Client: The target is a heme-binding protein from Actinomycetota: MTEEQPYDVVGEYPGFELRWYPEHVVAETRVTGSFQGAGNASFRRLVGYIGGRNTQSRKVAMTAPVLQEAEPEVGHYVVSFVMPDSFELDAAPAPTDGEVRLRAVPDQTAAALKFSGRWSQARYDEHAQRLLAAVEGAGLDLDGPLRFARFDPPWTPWFLRHNEVVVPVVPPAA

The starting design is a 65-residue minibinder: MDLYEKMRRAMRRFEPKHPDLYREFEEYLRRNGDDEEINLFVSFWEFAMGLDDEDIEELYELMNE

A model of the two together, with the target as the first chain:
């Protein structure tokens, strides 16, 4: 059983779920390529880190989801594994691969939209556009880049996959 | 049966249908000997990324046997 990134549901809106994600650590790498191809190069590096390619040869449990964000330059992406909830950056072994970086992510409020289907640019764009429109319709302000979250391995059939688009937002007034 | 044993078994079941991919999988495992589990997981992931929908459904069934 794979651990999932924790969050609290803080609101239900037309077209998205509003969530609070506690502070966490990611292992991330920057890649270039197509939307679909970015995963292969990044996956090798990130699996390497959690598999023991670090200064302590320490194995770290894999979690869900795997995150992918587009950078402003076309064809550039950041791909991330979320570290287990028990993982502490201060005690973490350093990556031995210079292309892998650990980063502390502050807690955030975010809007999330779940969908199933293939991991394609077209399906991502469709759901990203729906999410952004719903966030705007709710009167919430964006507070960071969209991300694509994949919860399943590629040997899960497309109609069984759990995918999300997620965008940080400024918390609504209490 | 653990996850890596399932992956090896699935790869052997797919060898007749995908002999070139199976050979790449075996070659990858041998190149990086000390990291066999990492190499197996990565190679299996990449193999699955190259399958069509029908083969993915078969692979899914094998992994859940």
């Amino acid at each position: 059983m794979t651990e999932e990134q924790p969050y609290d549901v803080v609101g239900e809106y037309p077209g998205f779920e509003l969530r609070w994600y506690p502070e966490h650590v990611v292992a991330e790498t920057r890649v270039t390529g197509s939307f679909q191809g970015a995963g292969n190069a990044s996956f090798r590096r990130l699996v390497g880190y959690i598999g023991g390619r670090n200064t302590q040869s320490r194995k770290v449990a894999m979690t869900a989801p795997v995150l992918q964000e587009a950078e402003p330059e076309v064809g550039h992406y950041v791909v991330s594994f979320v570290m287990p909830d028990s993982f502490e950056l201060d005690a973490a072994p350093a990556p031995t691969d210079g292309e892998v970086r650990l980063r502390a992510v502050p807690d955030q409020t975010a809007a999330a939209l779940k969908f199933s289907g293939r991991w394609s640019q077209a399906r991502y764009d469709e759901h990203a556009q729906r999410l952004l429109a719903a966030v705007e319709g709710a009167g919430l302000d964006l507070d960071g880049p969209l991300r694509f979250a994949r919860f399943d391995p590629p040997w899960t059939p497309w109609f069984l996959r759990h995918n999300e688009v997620v965008v940080p937002v400024v918390p609504p007034a209490a | 049966m653990d996850l890596y044993e399932k992956m090896r078994r699935a790869m052997r079941r797919f060898e007749p249908k995908h002999p070139d991919l199976y050979r790449e999988f075996e070659e990858y495992l041998r190149r990086n000997g000390d990291d066999e589990e990492i190499n197996l997981f990565v190679s299996f992931w990449e193999f699955a990324m190259g399958l069509d929908d029908e083969d993915i459904e078969e692979l899914y069934e094998l992994m859940n046997e």

Where do they meet?

Consultant: The binder's third and fourth helices cover a target helix bearing Phe43, Arg44 and Val47, and a target loop containing Pro153, Pro154, Trp155 and Pro157. The target's Arg53, Lys59 and Arg118 add positive charges nearby. All structures and effects on binding here are computed, not measured.

Client: The first trial combines binder mutations Ile38Phe, Asn39Gln, Trp45Leu and Tyr60His. What happens?

Consultant: On the target, Ile38 touches Gly51, Asn39 grazes Arg53, Trp45 spans Phe43, Met62 and Pro153 through Trp155, and Tyr60 covers Thr156, Pro157 and Leu160. Predicted affinity decreases sharply, and no reliable pose emerges. Shrinking two broad aromatic contacts may be responsible, though no mutation is isolated.

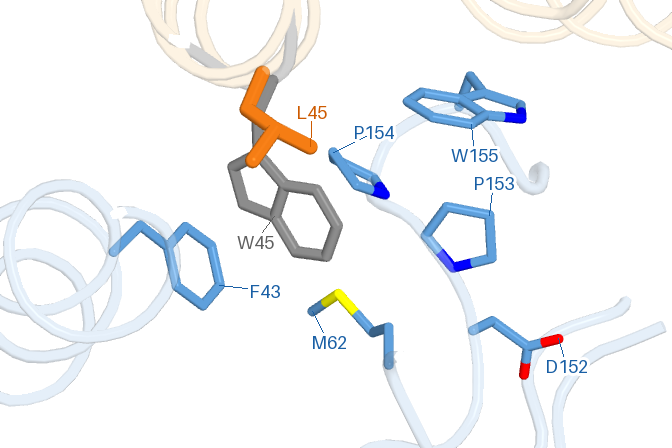
Trp45Leu near target Phe43, Met62 and Trp155, with the old side chain gray, the new orange and target residues blue. These views use one predicted model apiece and draw its polar contacts as dashes; the text goes by what most predictions agree on, which may be fewer bonds.

Client: What about Asp35Gln, Val42Phe, Trp45Val and Ile56Phe?

Consultant: Asp35 pairs with target Arg53, Val42 meets target Arg44 and Val47, Trp45 bridges the target's helix and loop, and Ile56 touches target Trp155 and Pro157. The set is predicted to be very damaging. Its placement is uncertain; plausibly, valine leaves a cavity while the phenylalanines crowd their neighbours.

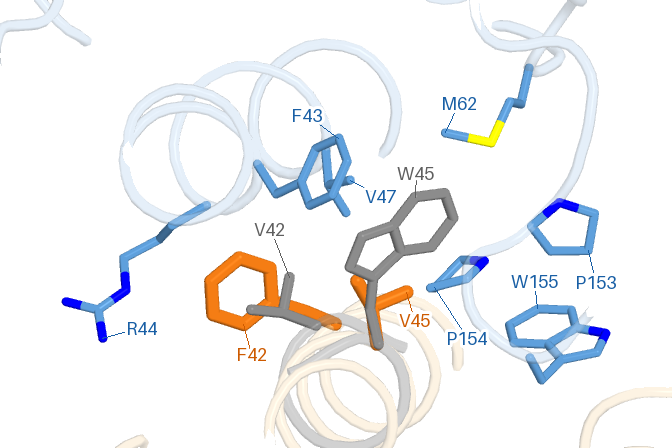
Trp45Val and Val42Phe with target Phe43, Arg44, Val47 and Trp155.

Client: And Val42Ile, Ala48Lys, Glu57Ala and Leu59Ile?

Consultant: Val42 rests on the target helix. Ala48 sits against target Pro154 and Trp155, Glu57 against Pro157 and Phe159, and Leu59 against Trp155. This variant underperforms badly in silico, without a dependable pose. One suspect is the long, charged lysine in a snug nonpolar spot.

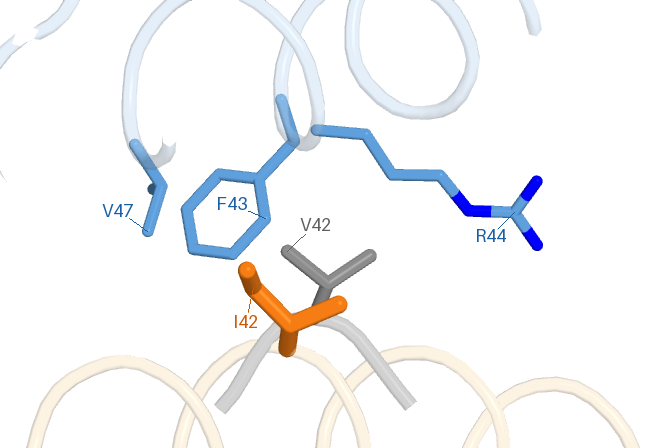
Val42Ile beside target Phe43, Arg44 and Val47.

Client: What does Met63Gly do alone?

Consultant: Met63 leans on target Trp155. The mutant is expected to be a weaker binder. Glycine makes no lasting contact, and although binder Leu3 now reaches Trp155, binder Trp45 loses target Met62. Glycine probably uncovers part of the indole ring and loosens the binder's helix.

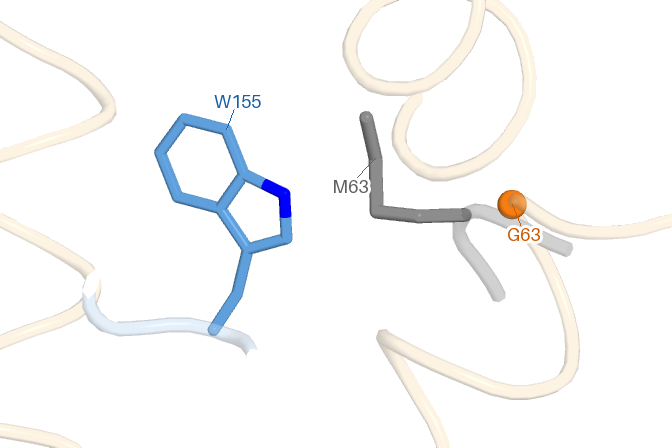
Met63Gly beside target Trp155.

Client: How do Phe41Trp, Asp53Asn, Leu59Val and Tyr60Val fare?

Consultant: Phe41 contacts target Phe43, Val47, Met62 and Trp155, and Asp53 forms a salt bridge with target Arg118. Leu59 and Tyr60 line the target loop. Predicted affinity decreases steeply, leaving no credible complex. Added bulk, a lost charge or the valines' shorter reach could each contribute.

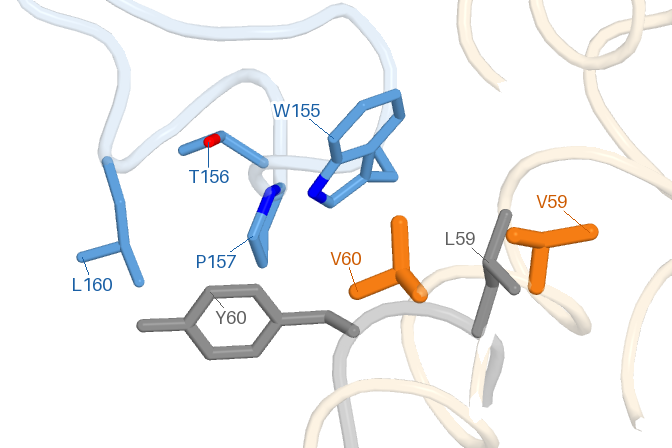
Tyr60Val and Leu59Val with target Trp155, Pro157 and Leu160.

Client: Take Glu37Ile, Asn39Pro, Glu57Ala and Leu59Phe.

Consultant: Glu37 pairs with target Lys59 and Asn39 brushes target Arg53, while Glu57 and Leu59 flank target Pro157 and Trp155, respectively. The expected result is a far weaker binder with no settled position. Proline lacks the backbone hydrogen that helices rely on, so it may distort the third helix, but the blame cannot be apportioned.

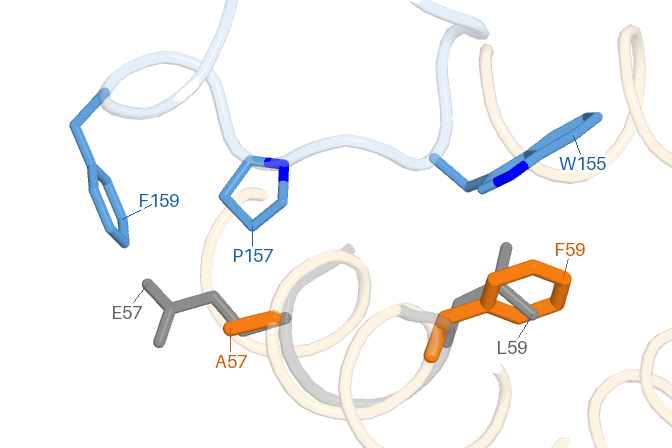
Glu57Ala and Leu59Phe near target Trp155, Pro157 and Phe159.

Client: What about just Ile56Tyr?

Consultant: Ile56 nestles against target Trp155 and Pro157. This one mutation is predicted to be severely damaging. No trustworthy pose remains, which suggests that the space beside the loop cannot hold a large ring.

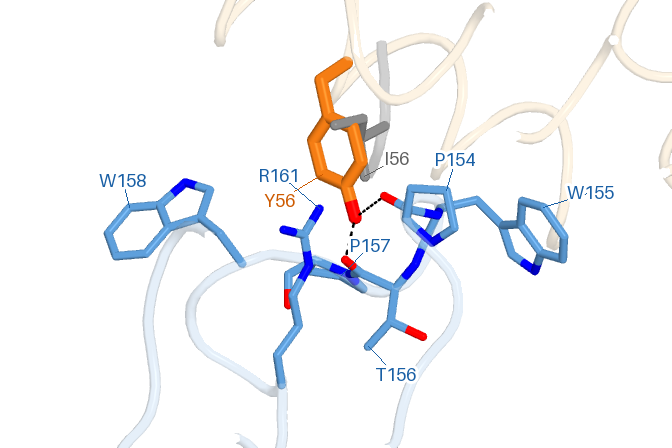
Ile56Tyr among target Trp155, Pro157, Trp158 and Arg161.

Client: And Glu46Asn?

Consultant: Glu46 forms a salt bridge with target Arg44. The change is predicted to be tolerated, without displacing the starting design as the current lead. Asn46 only grazes target Asn40, which binder Met49 now touches too. The bridge may be worth little, as is common when water competes for the charges, or the new contact may compensate.

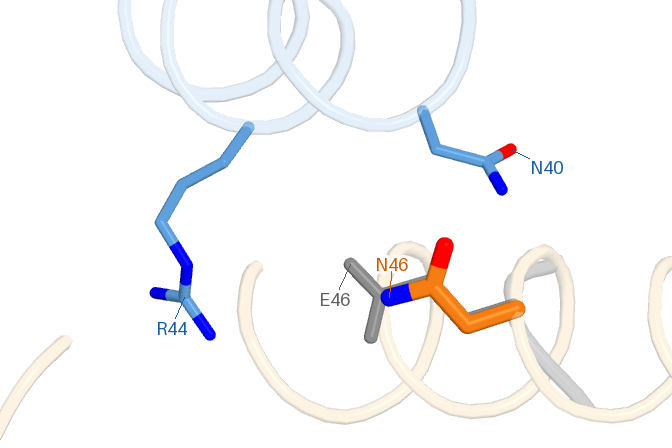
Glu46Asn with target Asn40 and Arg44.

Client: What does Phe41His do?

Consultant: Phe41 lies among target Phe43, Val47, Met62 and Trp155. Predicted affinity increases, and this variant becomes the current lead. His41 keeps Phe43 and Val47 but gives up the other two. A smaller, more polar ring may fit more comfortably, though the contacts alone do not explain the gain.

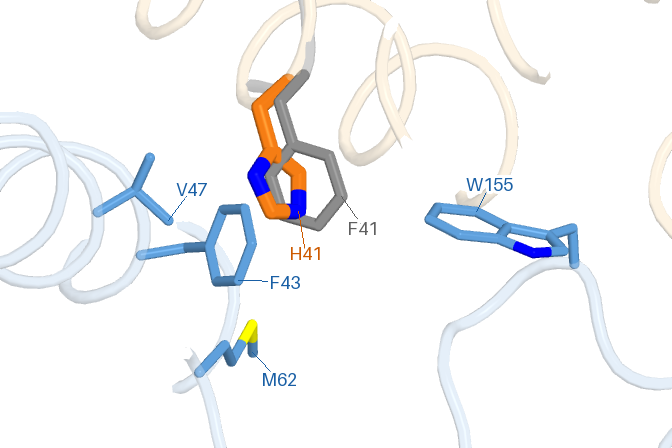
Phe41His with target Phe43, Val47, Met62 and Trp155.

Client: On that background, what about Leu59Ile?

Consultant: Leu59 presses against target Trp155. The mutant underperforms the current lead in silico. Ile59 still touches Trp155, and binder Tyr28 gains a hydrogen bond to target Arg44, so no lost contact accounts for it. Isoleucine branches nearer the backbone, which may suit the helix or the ring less well.

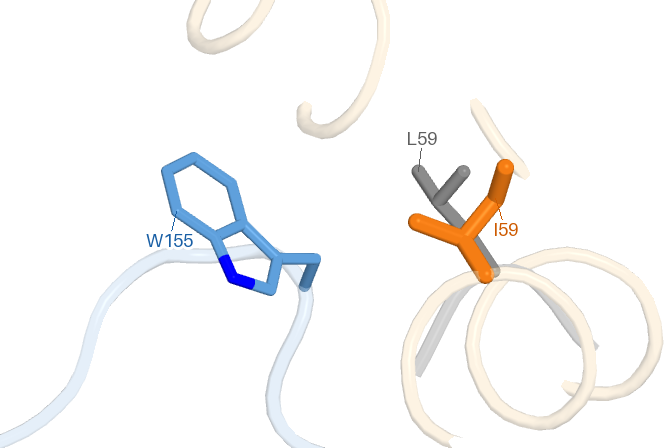
Leu59Ile beside target Trp155.

Client: How about Asp34Asn, Ala48Lys, Glu57Asp and Leu59Ile?

Consultant: Asp34 has no persistent target contact here. Ala48 and Leu59 adjoin target Trp155, and Glu57 lies along target Pro157 and Phe159. Predicted affinity decreases drastically, and the pose becomes unreliable. Leu59Ile alone costs less, so the others probably add to the harm, perhaps lysine most.

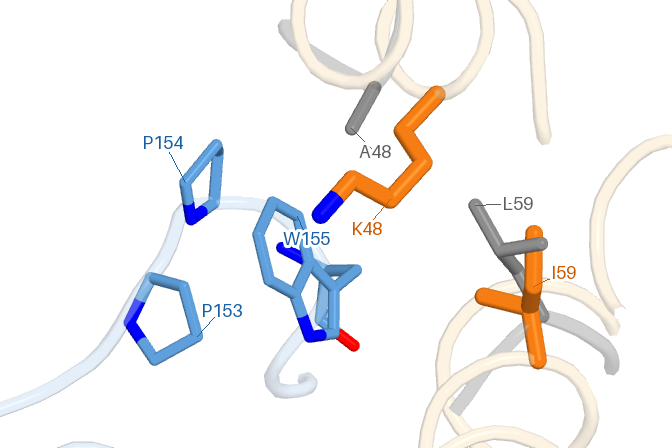
Ala48Lys and Leu59Ile laid onto the earlier design's pose, near target Pro153, Pro154 and Trp155.

Client: What about Glu27Arg, Tyr28Leu, Glu37Asp and Phe44Leu?

Consultant: In the current lead, neither Glu27 nor Tyr28 holds onto the target. Glu37 pairs with target Lys59, and Phe44 touches target Trp155. The combination is predicted to be advantageous and becomes the current lead. Arg27 and Leu28 stay clear of the target, Asp37 scarcely reaches Lys59, and Leu44 keeps Trp155. The benefit might come from within the binder's fold, but no single mutation can be credited.

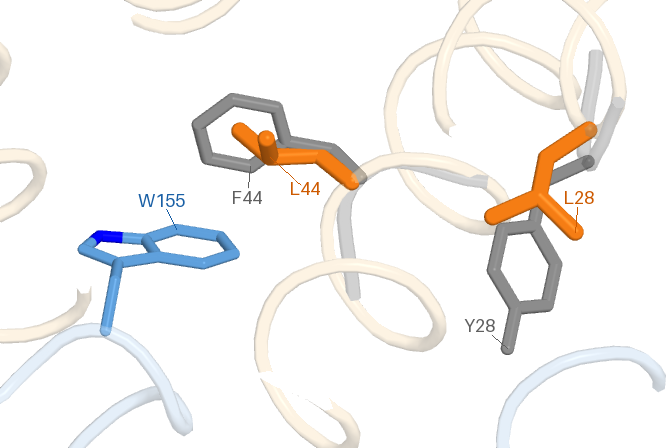
Phe44Leu and Tyr28Leu, shown with target Trp155.

Client: How does Ile56Val compare?

Consultant: Ile56 touches target Trp155 and Pro157. Predicted affinity is essentially unchanged, so the current lead stays. Val56 retains Trp155 and loses Pro157. Set beside the tyrosine result, this suggests a position that accepts slight trimming more readily than extra bulk.

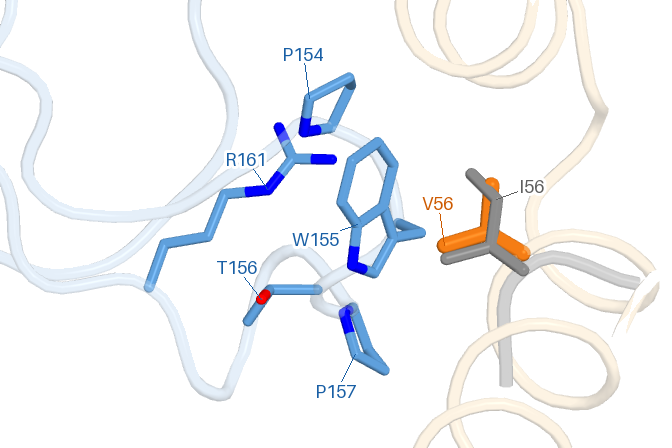
Ile56Val near target Pro154, Trp155 and Pro157.

Client: And Asp34Pro, Leu44Val, Ala48Ile and Ile56Lys?

Consultant: Asp34 now forms a salt bridge with target Arg53, while the other three all border target Trp155. This is expected to be a much weaker binder. No convincing pose is found, possibly because isoleucine overfills the alanine's space and lysine brings charge against a nonpolar surface.

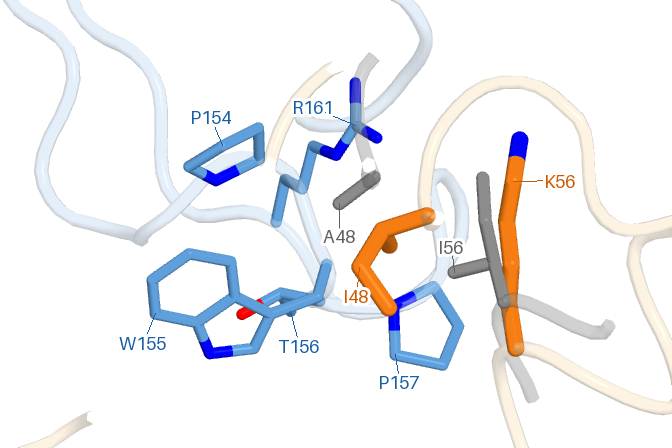
Ile56Lys and Ala48Ile near target Pro154, Trp155 and Arg161.

Client: What happens with Arg31Glu, Asp34Gly, Leu44Phe and Met49Gln?

Consultant: Arg31 sits near the like-charged target Arg44, and Asp34 pairs with target Arg53. Leu44 touches target Trp155, and Met49 touches target Trp119 and Pro154. The set is predicted to be tolerated, and the current lead stands.

Glu31 and Gly34 make no stable contacts, Phe44 keeps Trp155, and Gln49 keeps only Pro154. Binder Asn32 and Asn39 gain hydrogen bonds to target Arg44 and Arg53, respectively. Binder Trp45 picks up target Met62, while binder Ile38 loses target Gly48. These gains and losses may cancel.

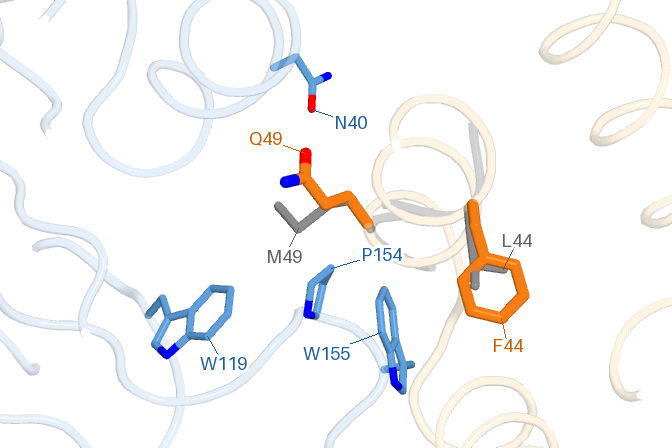
Met49Gln and Leu44Phe with target Trp119, Pro154 and Trp155.

Client: What about Asp37Pro, Leu44Tyr, Ala48Leu and Tyr60Phe?

Consultant: Asp37 skims target Lys59, Leu44 and Ala48 adjoin target Trp155, and Tyr60 covers target Trp155 through Pro157, plus Leu160. The variant underperforms heavily in silico and lacks a well-defined pose. Crowding around Trp155 or a proline in the helix could explain that, so it says little about tyrosine's hydroxyl.

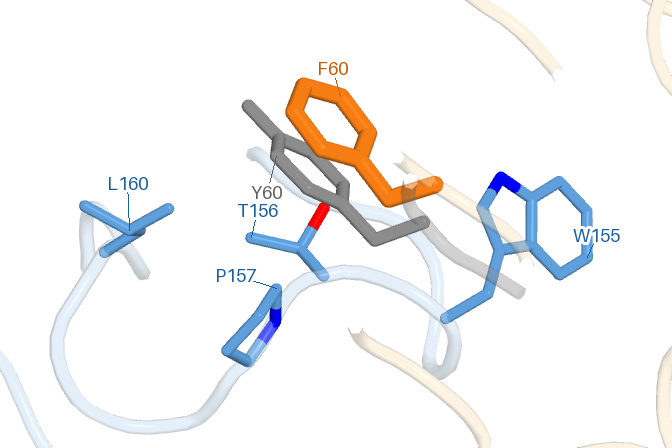
Tyr60Phe laid onto the earlier design's pose, near target Trp155, Pro157 and Leu160.

Client: And Asp34Gln, Asp37Gly, Asp53Ser and Leu59Met?

Consultant: The aspartates respectively pair with target Arg53, skim target Lys59 and pair with target Arg118. Leu59 touches target Trp155. Predicted affinity decreases greatly. Gln34 and Gly37 have no regular partners, Ser53 only brushes target Arg118 and Trp158, and Met59 keeps Trp155. Removing three negative charges opposite a positive surface is a plausible cause, although the methionine could also matter.

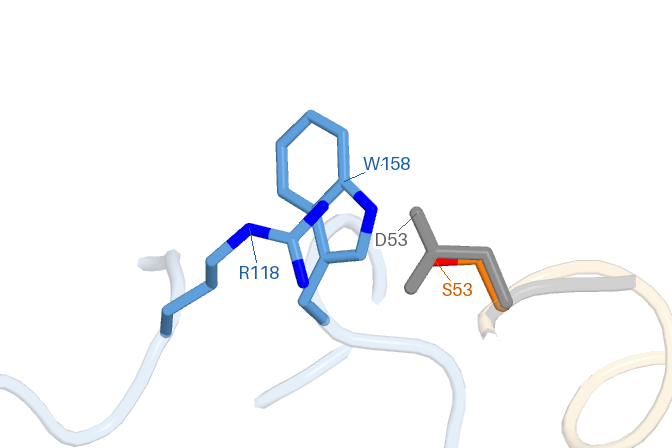
Asp53Ser with target Arg118 and Trp158.

Client: How do His41Trp, Ala48Val, Asp53Arg and Tyr60Ile fare?

Consultant: On the target, His41 touches Phe43 and Val47, Ala48 touches Pro154 and Trp155, Asp53 pairs with Arg118, and Tyr60 stretches from Trp155 to Leu160. Together they are predicted to be highly damaging, with no believable pose. Arginine may repel target Arg118, and the other three reshape close packing.

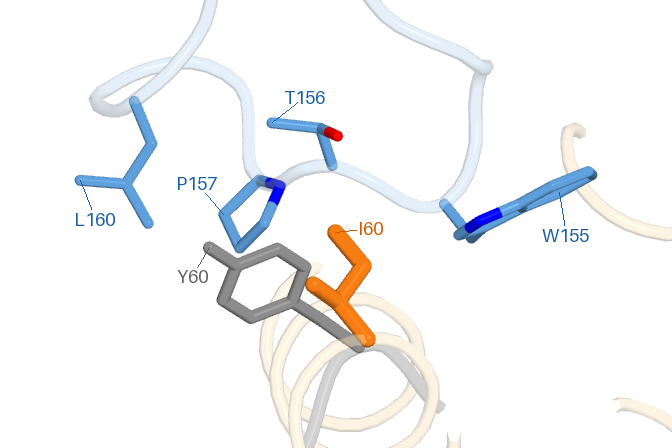
Tyr60Ile laid onto the earlier design's pose, near target Trp155, Pro157 and Leu160.

Client: Which design is best overall?

Consultant: The one carrying Phe41His together with Glu27Arg, Tyr28Leu, Glu37Asp and Phe44Leu. It is expected to be a much stronger binder than the starting design, and its interface is modelled with confidence.

Its sequence is: MDLYEKMRRAMRRFEPKHPDLYREFERLLRRNGDDEDINLHVSLWEFAMGLDDEDIEELYELMNE

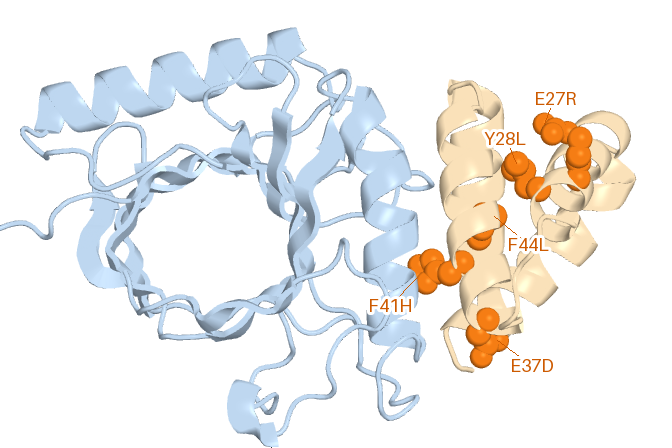
The final complex, with the target pale blue, the binder pale orange and side chains that differ from the start as orange spheres.

Client: So what does this target want from a binder?

Consultant: The predictions favor a close nonpolar cradle around target Trp155, built from binder Met7, Leu44, Ala48, Ile56, Leu59, Tyr60 and Met63. Single mutations support isoleucine or valine at 56, leucine over isoleucine at 59, and methionine over glycine at 63. Position 44 appears to accept leucine or phenylalanine.

Against the target helix, they favor histidine over phenylalanine at binder position 41, with Ile38 and Val42 alongside. They also favor keeping Trp45 and Tyr60 as broad aromatic contacts and Ala48 small, though those positions change only in combinations.

At the rim, they favor retaining some negative charge opposite the target's basic residues, including binder Asp53 facing Arg118, while the binder's Glu46 salt bridge looks dispensable. Avoid a bulky ring at 56 and, more tentatively, lysines beside target Trp155, prolines in the third helix and removing several acidic residues at once.